Nonpolar side chains favor burial, while charged ones resist losing their water unless they gain a partner. A binder must satisfy both kinds at this site on the sulfurtransferase complex subunit TusB from Neiella, where hydrophobic strand and helix residues lie beside charged loops.

Target sequence: MSSVSDRPIALLYVIRDEISGNWLDLVTEDDVIVLVENGVYRQQSQLPPISRIYALTSDCSARSVEPRAQIIDHGQWVDLSLRCQHIIRI

Starting nanobody (VHH): QVQLVESGGGLVQAGGSLRLSCAASRRTLGLIVMAWFRQAPGKEREFVAKIIWATGSTTYGDSVKGRFTISRDNAEYLVYLQMDSLKPEDTAVYYCAAITPSLGSLYPGAGIYWGQGTQVTVSS

This is the structural model for those sequences.
């Protein structure tokens, strides 16, 4: 239902954990973050100050996490992945 | 493991120019991003510039836009930071960083590596 951004994407960060912080400084406004798996817990604390942060709805539901980022489904995640220059999985 | 070696730092007068280099080890597989950061004493580390290795697409921090240029030599695994119109507030230790694929695990991801840093001092 909600559309994802149609602006160009440099890096797509697929974030799977809630702990690591060494990547946070590398993220810039031309990038996109997708929170998946345990990464959805990050919505409550420490995200980079960029406008395009998404969370996978099925992972939020599975973990009883109330979404604070815009939620997306798997189809929208595929769309973002096809539009970016590179995917970084952390 | 990726090793990064910065060079080219030094003392320069305000308004001057300096060019930094960062060499990634020649066995670096699948380099994705190279970047420059800087840290002045008592301050947090600040993003300076990054380049997507495959495409050459660049991004700059607001404080350096128009004055600094990041570039790369694909064949030699080198990244450069050309710093023009230098100001005393550009004084910092400059660090090179790289993102590579983290291969050979059940959960493939990315490796993030940092150099040791090179000092840049801009006198007024």
């Amino acid at each position: 239902m909600s559309s994802v951004s149609d602006r160009p994407i440099a890096l797509l960060y697929v974030i799977r954990d809630e702990i690591s912080g060494n990547w946070l400084d590398l993220v810039t406004e031309d990038d996109v973050i997708v929170l998946v798996e345990n990464g959805v817990y990050r919505q409550q604390s420490q995200l980079p100050p960029i406008s395009r942060i998404y969370a996978l709805t099925s992972d939020c539901s599975a973990r009883s996490v109330e979404p604070r980022a815009q939620i997306i489904d798997h189809g929208q995640w595929v769309d973002l992945s096809l539009r970016c220059q590179h995917i970084i999985r952390i | 493991q990726v090793q990064l070696v910065e060079s080219g730092g030094g003392l320069v007068q305000a308004g001057g120019s300096l060019r930094l280099s960062c060499a990634a080890s020649r066995r670096t597989l699948g380099l994705i991003v190279m970047a420059w950061f800087r840290q002045a004493p008592g301050k947090e580390r600040e993003f300076v510039a990054k380049i997507i290795w495959a495409t050459g697409s660049t991004t700059y921090g607001d404080s350096v836009k128009g004055r600094f240029t990041i570039s790369r030599d694909n064949a030699e695994y080198l990244v450069y930071l050309q710093m023009d119109s230098l100001k005393p507030e550009d004084t910092a230790v400059y660090y090179c960083a790289a993102i590579t694929p983290s291969l050979g695990s059940l959960y493939p991801g990315a490796g993030i590596y940092w150099g040791q840093g090179t000092q840049v001092t801009v006198s007024s």

All structures here are computed models, and all binding outcomes are predictions rather than measurements. Numbering runs sequentially along each chain, not by an antibody scheme. Each trial mutates the current lead, the best binder so far, and is judged against it.

Problem: Binder Ile32, in CDR1, rests against target His86 and Ile88. Is p.Ile32Pro worth making?

Solution: Probably not; binding is predicted to fall, and the starting design stays. The variant cannot be placed reliably on the target, so its contacts offer no explanation, though proline may distort the loop.

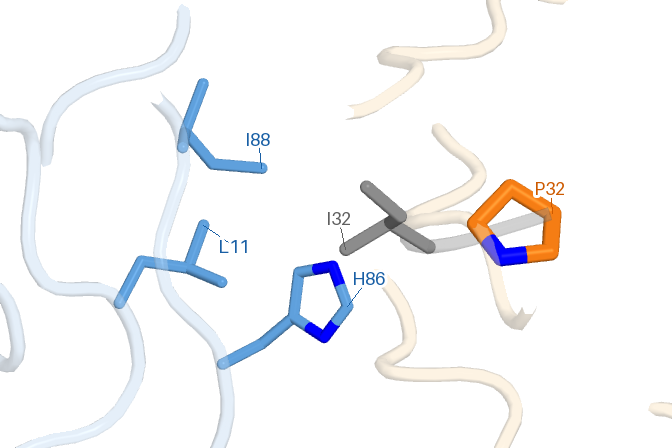
The p.Ile32Pro site, with the old side chain gray, the new one orange, and target Leu11, His86 and Ile88 blue. Only one of the repeated predictions is pictured each time, with dashes for its possible hydrogen bonds; the text goes by what most predictions agree on, which may be fewer bonds.

Problem: Binder Ser57, in CDR2, hydrogen-bonds to target Gln85. Does p.Ser57Trp enhance binding?

Solution: Yes, predicted binding improves, and this becomes the current lead. Tryptophan lies against target Pro8, Ala10 and Gln85 and hydrogen-bonds to Asp30. Its indole probably suits this mixed patch by combining a broad nonpolar face with an NH donor.

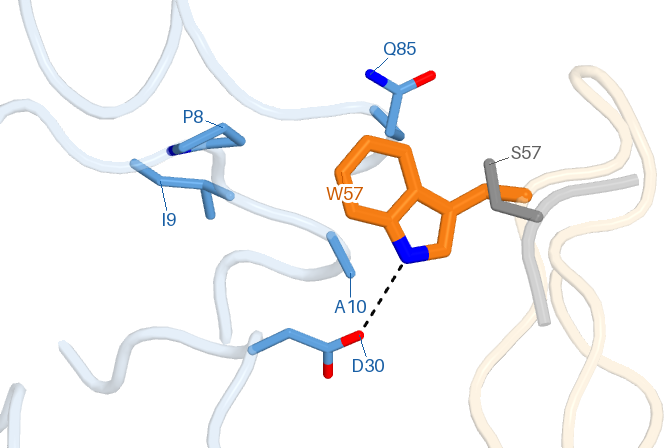
Mutation p.Ser57Trp beside target Pro8, Ile9, Ala10, Asp30 and Gln85.

Problem: Binder Tyr107, in CDR3, leans on target Arg16 and hydrogen-bonds to Glu37. Would you call p.Tyr107Asp a gain or a loss?

Solution: Seemingly neither; predicted binding is about the same, and the mutation is not kept. Aspartate finds no stable partner, and the binder shifts, giving up some contact with target Ala10, Asp25 and Thr28. The tyrosine's interactions appear dispensable.

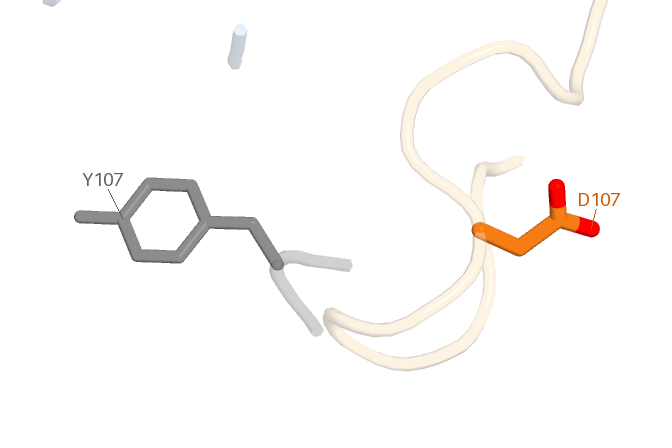
Mutation p.Tyr107Asp, with the old binder laid onto the new pose and no target residue close enough to draw.

Problem: Consider p.Ile32Gly, at the binder isoleucine that meets target His86 and Ile88. Is it worth it?

Solution: Probably not; binding is predicted to fall sharply. Glycine only grazes target His86. Removing the side chain likely costs nonpolar contact and may loosen CDR1.

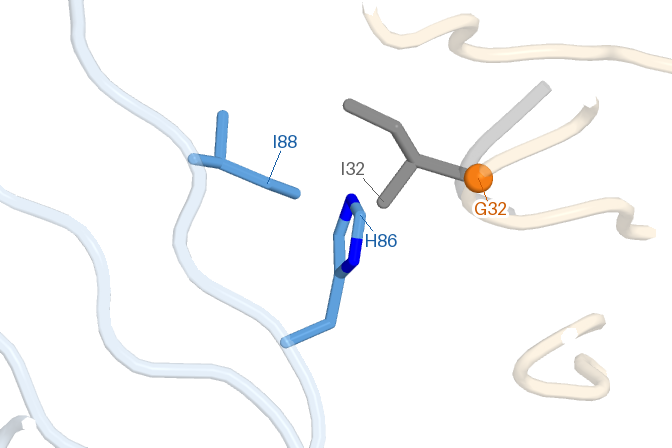
Mutation p.Ile32Gly near target His86 and Ile88.

Problem: In CDR2, binder Lys50 hydrogen-bonds to target Thr28 and forms a salt bridge with Asp31, while binder Thr59 touches target Thr28 and hydrogen-bonds to Asp30. In CDR3, the Pro108 backbone bonds to target Arg16. Does p.Lys50Arg + p.Thr59Ile + p.Pro108Thr enhance binding?

Solution: No, it greatly reduces predicted binding. Arginine keeps the salt bridge and touches target Leu11, but those hydrogen bonds all vanish, as does the one from binder Trp57 to target Asp30. A disrupted polar network is the likely cause, though no single mutation can be blamed.

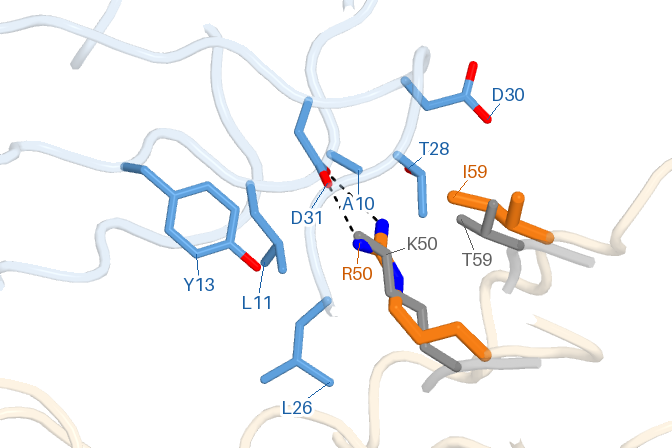
Mutations p.Lys50Arg + p.Thr59Ile among target Leu11, Thr28, Asp30 and Asp31.

Problem: Binder Lys50 engages target Thr28 and Asp31, binder Tyr107 meets target Arg16 and Glu37, and binder Gly109 brushes target Arg16 and Arg89. Is p.Lys50Gln + p.Tyr107Trp + p.Gly109Asp a gain or a loss?

Solution: Seemingly a large loss in predicted binding. Glutamine makes only glancing contacts, the other new residues find no lasting partners, and binder Trp57 loses its bond to target Asp30. Removing the positive charge beside target Asp31 plausibly contributes.

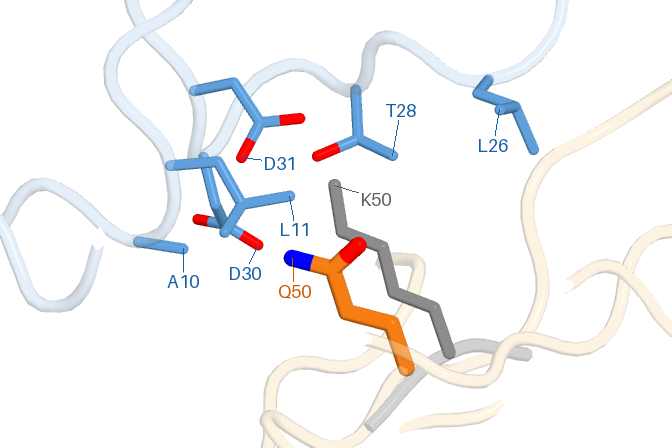
Mutation p.Lys50Gln with target Ala10, Leu11, Thr28 and Asp31.

Problem: Binder Trp57 covers target Pro8, Ala10 and Gln85 and bonds to Asp30. In CDR3, Ala97 skims target Leu26, and Gly109 skims target Arg16 and Arg89. Is p.Trp57Phe + p.Ala97Asp + p.Gly109Tyr worth making?

Solution: Probably not; a steep fall in binding is predicted. No dependable bound arrangement emerges, so the cause is uncertain. Phenylalanine lacks the indole donor, and aspartate may bring charge into nonpolar surroundings.

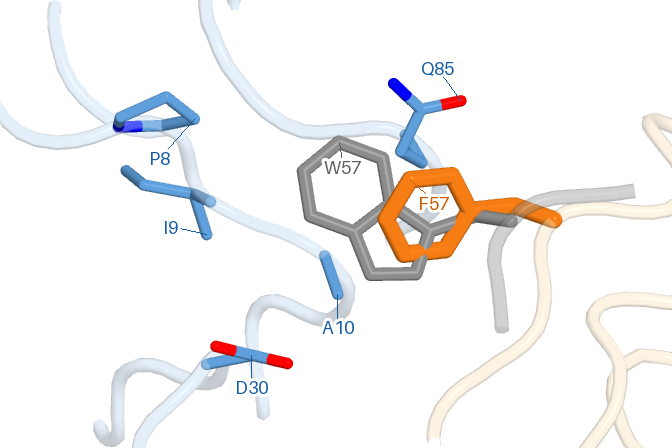
Mutation p.Trp57Phe with target Pro8, Ala10, Asp30 and Gln85.

Problem: Binder Ile112, in CDR3, sits against the target's helical residues Asn22, Trp23 and Leu26. Does p.Ile112Leu enhance binding?

Solution: Yes, modelled binding improves, and Leu112 joins Trp57 in the current lead. Leucine touches the same residues, but binder Arg45 gains a hydrogen bond to target Asn22, and binder Ile99 and Ala110 now reach target Trp23. Moving the side chain's branch point may let its neighbors settle closer to the helix.

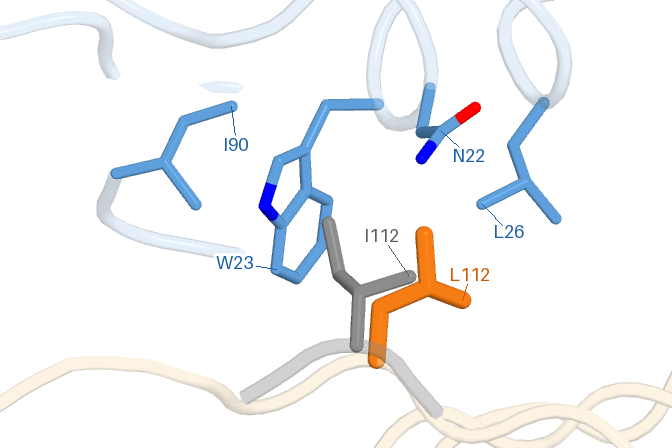
Mutation p.Ile112Leu beside target Asn22, Trp23 and Leu26.

Problem: In CDR3, binder Ile99 contacts target Trp23, Leu26 and Ile88. Binder Ala110 rests on that same tryptophan, which binder Gly111 only brushes. In your view, is p.Ile99Val + p.Ala110His + p.Gly111Lys a gain or a loss?

Solution: Seemingly a gain in predicted binding, and all three mutations enter the current lead. Histidine lies against target Ile88 and Arg89 and hydrogen-bonds to the latter's backbone, including a main-chain pairing. Valine retains only target Trp23, which the new lysine scarcely reaches. Target Leu26 gains contact with binder Lys50 and loses it with binder Leu112. Better anchoring to the target strand may explain the gain, but the mutations are not tested separately.

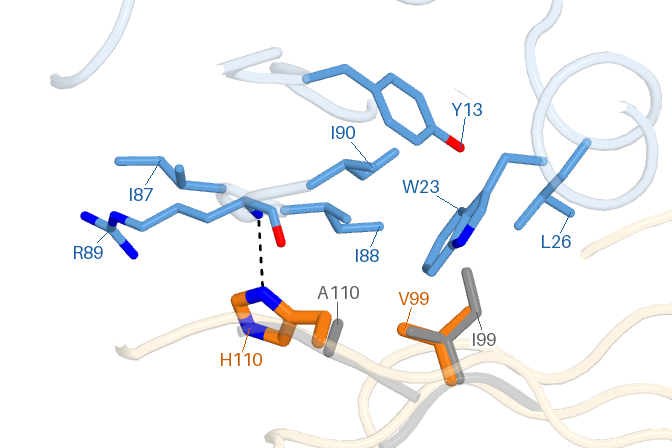
Mutations p.Ile99Val + p.Ala110His among target Trp23, Leu26, Ile88 and Arg89.

Problem: Binder Ile52, in CDR2, nestles against target Ala10, Leu11 and Gln85. Is p.Ile52Lys worthwhile?

Solution: Probably not; binding is predicted to drop heavily. Lysine touches target Leu11, Gln85 and His86 but leaves Ala10, and binder Lys50 loses contact with target Leu11. The likely penalty is an unpaired charge on a nonpolar patch.

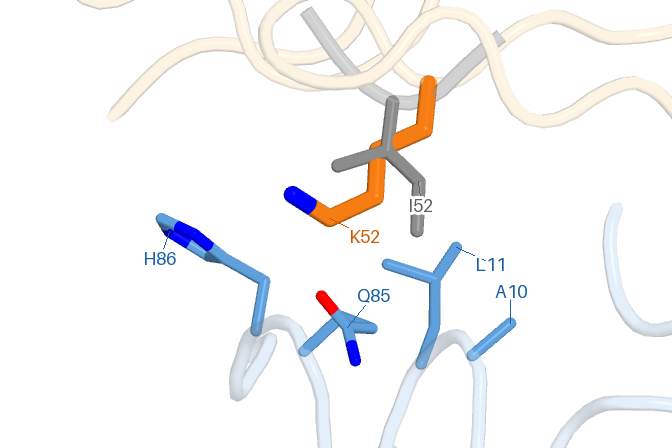
Mutation p.Ile52Lys with target Ala10, Leu11, Gln85 and His86.

Problem: Binder Lys50 bonds to target Thr28, Asp31 and the Leu26 backbone. Binder Trp57 spans target Pro8 to Ala10, Gln85 and Asp30, and binder Lys111 grazes target Trp23. Does p.Lys50Trp + p.Trp57Asn + p.Lys111Asn enhance binding?

Solution: No, predicted binding is much weaker. The modelled complex is too uncertain to assign contacts. Replacing a charged anchor with a bulky ring while shrinking the side chain at binder position 57 may undermine the fit of CDR2.

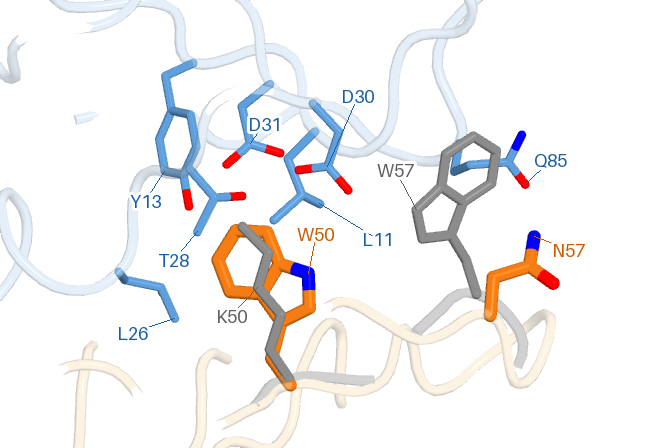
Mutations p.Lys50Trp + p.Trp57Asn laid onto the earlier design's pose, near target Leu26, Thr28, Asp30, Asp31 and Gln85.

Problem: Binder His110 contacts target Ile88 and Arg89 and bonds to the Arg89 backbone. Would you judge p.His110Tyr a gain or a loss?

Solution: Seemingly a loss, and the predicted drop is large. Tyrosine touches target Trp23, Ile88 and Arg89, but bonds to the backbone of Ile87 instead. Binder Pro108 loses its bond to target Arg16, and CDR2 loses some contact with target Ile9 and Leu26. The longer side chain probably displaces the loop from its backbone pairing.

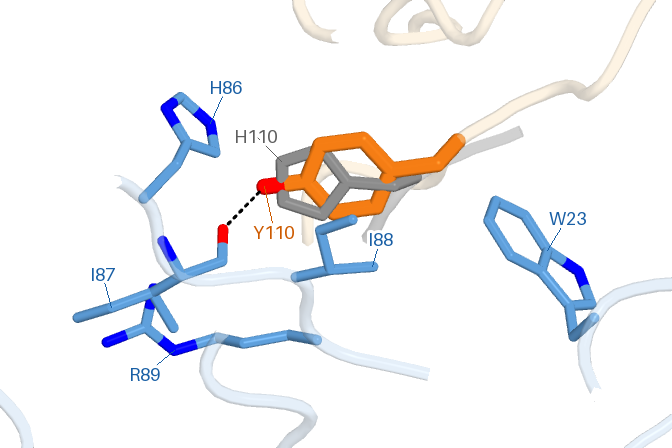
Mutation p.His110Tyr beside target Trp23, Ile87, Ile88 and Arg89.

Problem: Binder Ile32 touches target His86, binder Lys50 bonds to target Leu26, Thr28 and Asp31, and binder Trp57 covers the patch around target Ala10. Is p.Ile32Leu + p.Lys50Arg + p.Trp57Leu worth making?

Solution: Probably not; binding is expected to fall sharply. Binder Leu32 still meets target His86, and arginine keeps the bonds to target Leu26 and Asp31 but loses Thr28. Binder Leu57 reaches only target Ala10. Reduced coverage and missing hydrogen bonds may both contribute, even with the salt bridge preserved.

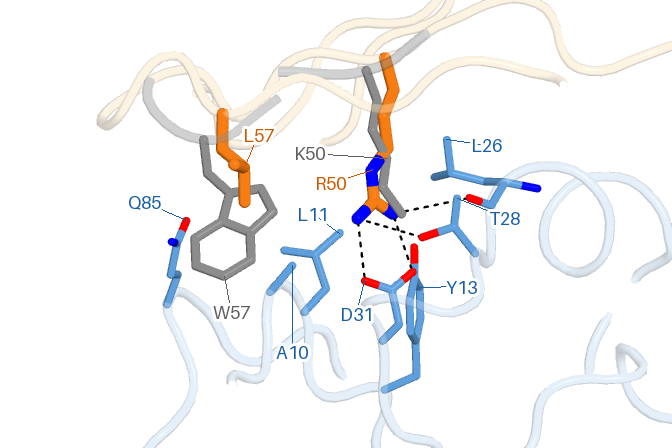
Mutations p.Lys50Arg + p.Trp57Leu with target Ala10, Leu26, Thr28 and Asp31.

Problem: Binder Ile32 meets target His86, binder Thr59 touches target Thr28 and bonds to Asp30, and the binder's Pro108 backbone bonds to target Arg16. Does p.Ile32Phe + p.Thr59Arg + p.Pro108Ala enhance binding?

Solution: No, it greatly reduces computed binding. Each position keeps its partners, and arginine even forms a salt bridge with target Asp30. However, binder Trp57, while touching that aspartate, loses its hydrogen bond there and its contact with target Pro8 and Ile9. The new charge pair may come at a neighbor's expense, though the other mutations could also matter.

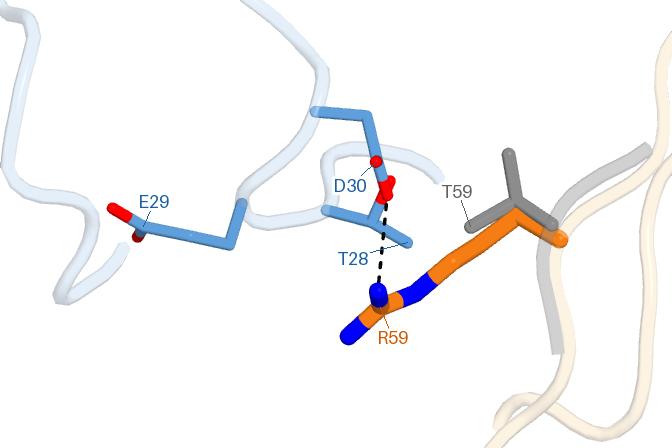
Mutation p.Thr59Arg near target Thr28, Glu29 and Asp30.

Problem: In the current lead, binder Tyr107 still contacts target Arg16 and bonds to Glu37. Is p.Tyr107Asp a gain or a loss in this setting?

Solution: Seemingly a wash, by the prediction, so tyrosine stays. This time aspartate forms a salt bridge with target Arg16, which may merely repay the cost of stripping water from the charges.

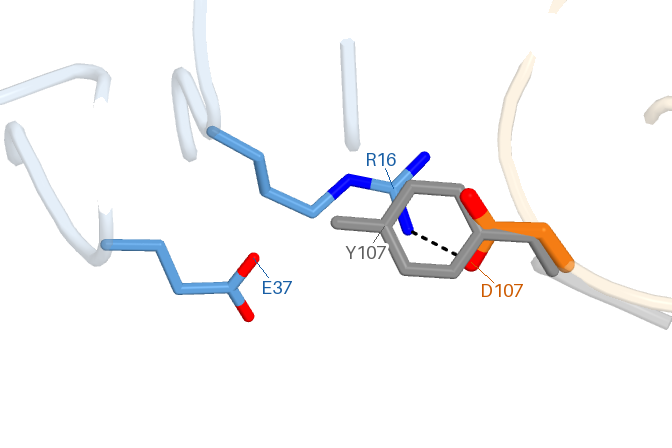
Mutation p.Tyr107Asp with target Arg16 and Glu37.

Problem: Binder Lys50 engages target Leu11, Leu26, Thr28 and Asp31. Binder Tyr107 and Pro108 both meet target Arg16, and the tyrosine also bonds to target Glu37. Is p.Lys50Leu + p.Tyr107Phe + p.Pro108Arg worth it?

Solution: Probably not; far weaker binding is predicted, with no trustworthy placement to explain it. Leucine cannot supply lysine's polar bonds, and the new arginine might repel target Arg16.

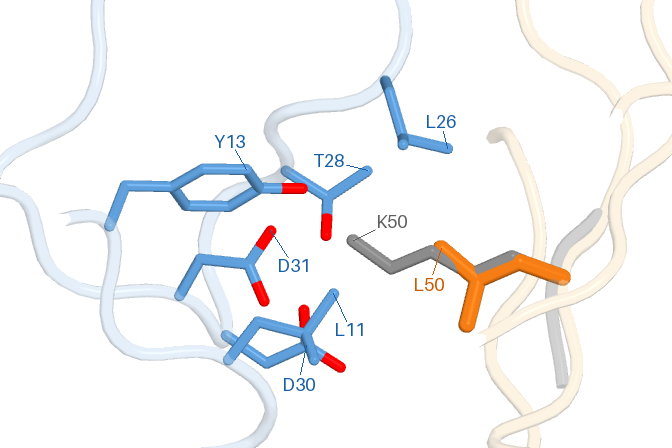
Mutation p.Lys50Leu laid onto the earlier design's pose, with target Leu11, Leu26, Thr28 and Asp31.

Problem: Binder Thr59 fits against target Thr28 and Asp30, hydrogen-bonding to the latter. Does p.Thr59Tyr enhance binding?

Solution: No, predicted binding falls steeply. Tyrosine touches target Asp30 without bonding to it. Binder Lys50 loses packing against target Leu26 and Thr28, and binder Trp57 leaves target Pro8. As with arginine here, a large side chain seems to unsettle its neighbors.

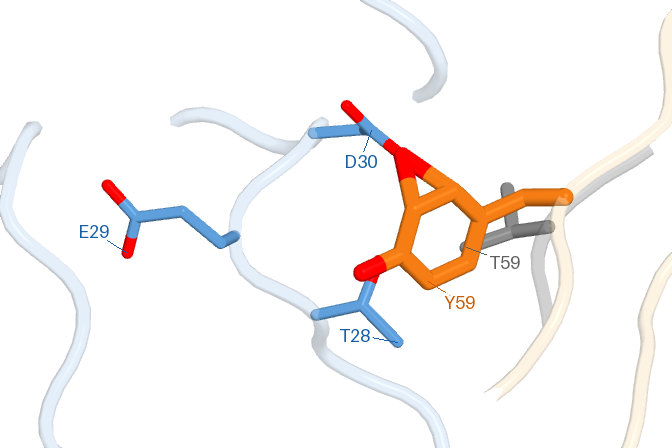
Mutation p.Thr59Tyr beside target Thr28, Glu29 and Asp30.

Problem: Binder Tyr107 rests on target Arg16 and hydrogen-bonds to Glu37. Would you expect a gain or a loss from p.Tyr107Phe, which removes the hydroxyl?

Solution: Seemingly neither; predicted binding hardly moves, and the current lead stands. Phenylalanine only skims target Arg16, while binder Pro108 gains contact with target Arg89. The bond to target Glu37 again appears to matter little.

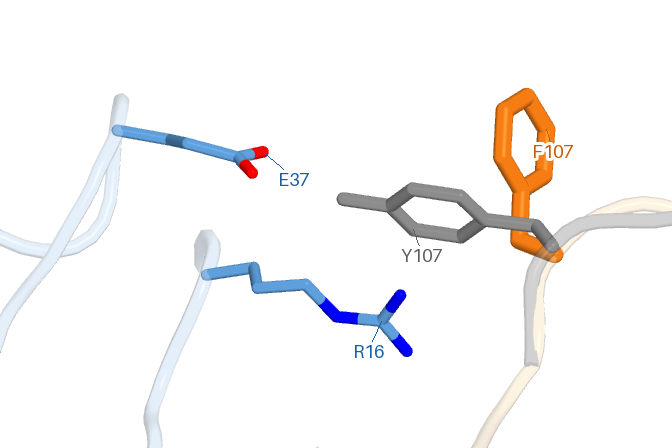
Mutation p.Tyr107Phe near target Arg16 and Glu37.

Problem: Binder Leu112 lies against target Asn22 and Trp23. Is p.Leu112Phe worth making?

Solution: Not for binding; no real change is expected, so leucine stays. Phenylalanine also reaches target Leu26, and binder Trp114 gains a hydrogen bond to target Asn22. The contacts do not explain why these additions bring no benefit.

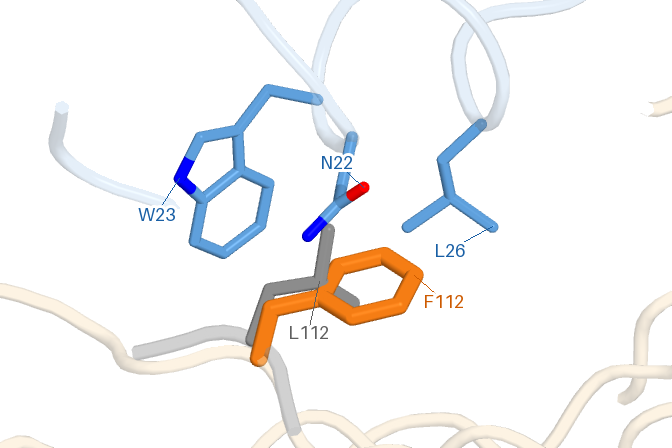
Mutation p.Leu112Phe with target Asn22, Trp23 and Leu26.

The best design overall carries p.Ser57Trp + p.Ile99Val + p.Ala110His + p.Gly111Lys + p.Ile112Leu. It is predicted to bind far better than the starting nanobody, and its interface is modelled with confidence.

Final sequence: QVQLVESGGGLVQAGGSLRLSCAASRRTLGLIVMAWFRQAPGKEREFVAKIIWATGWTTYGDSVKGRFTISRDNAEYLVYLQMDSLKPEDTAVYYCAAVTPSLGSLYPGHKLYWGQGTQVTVSS

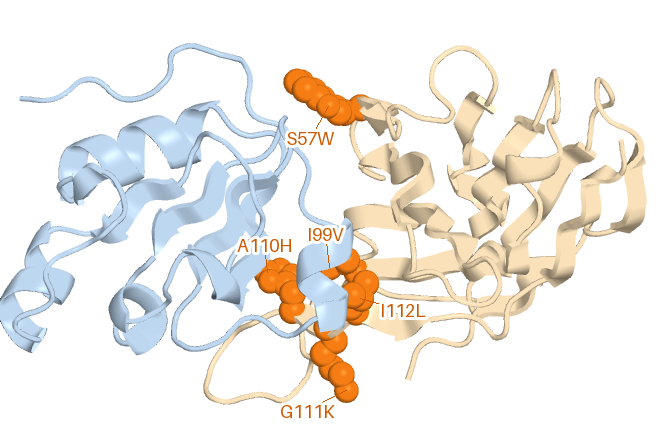
The whole final complex, with the target pale blue, the binder pale orange, and side chains that differ from the start as orange spheres.

The predictions favor a CDR2 that matches the target's mixed chemistry. Binder Trp57 supplies a broad ring with a donor for target Asp30, and binder Thr59 offers the same aspartate a compact hydroxyl side chain. Binder Ile52 gives nonpolar cover to target Ala10 and Leu11. Binder Lys50 links target Leu26, Thr28 and Asp31, and every variant replacing it fares much worse, although each also carries other mutations.

In CDR3, the models favor Leu112 against the target helix, with phenylalanine about as good, and His110 paired with the target's Arg89 backbone, a choice that arrives together with binder Val99 and Lys111. Binder position 107 accepts tyrosine, phenylalanine or aspartate. In CDR1, nonpolar Ile32 is preferred beside target His86. On the binder, the predictions argue against glycine or proline at 32, lysine at 52, bulky side chains at 59 and tyrosine at 110, and more generally against new contacts that cost neighboring residues their hydrogen bonds.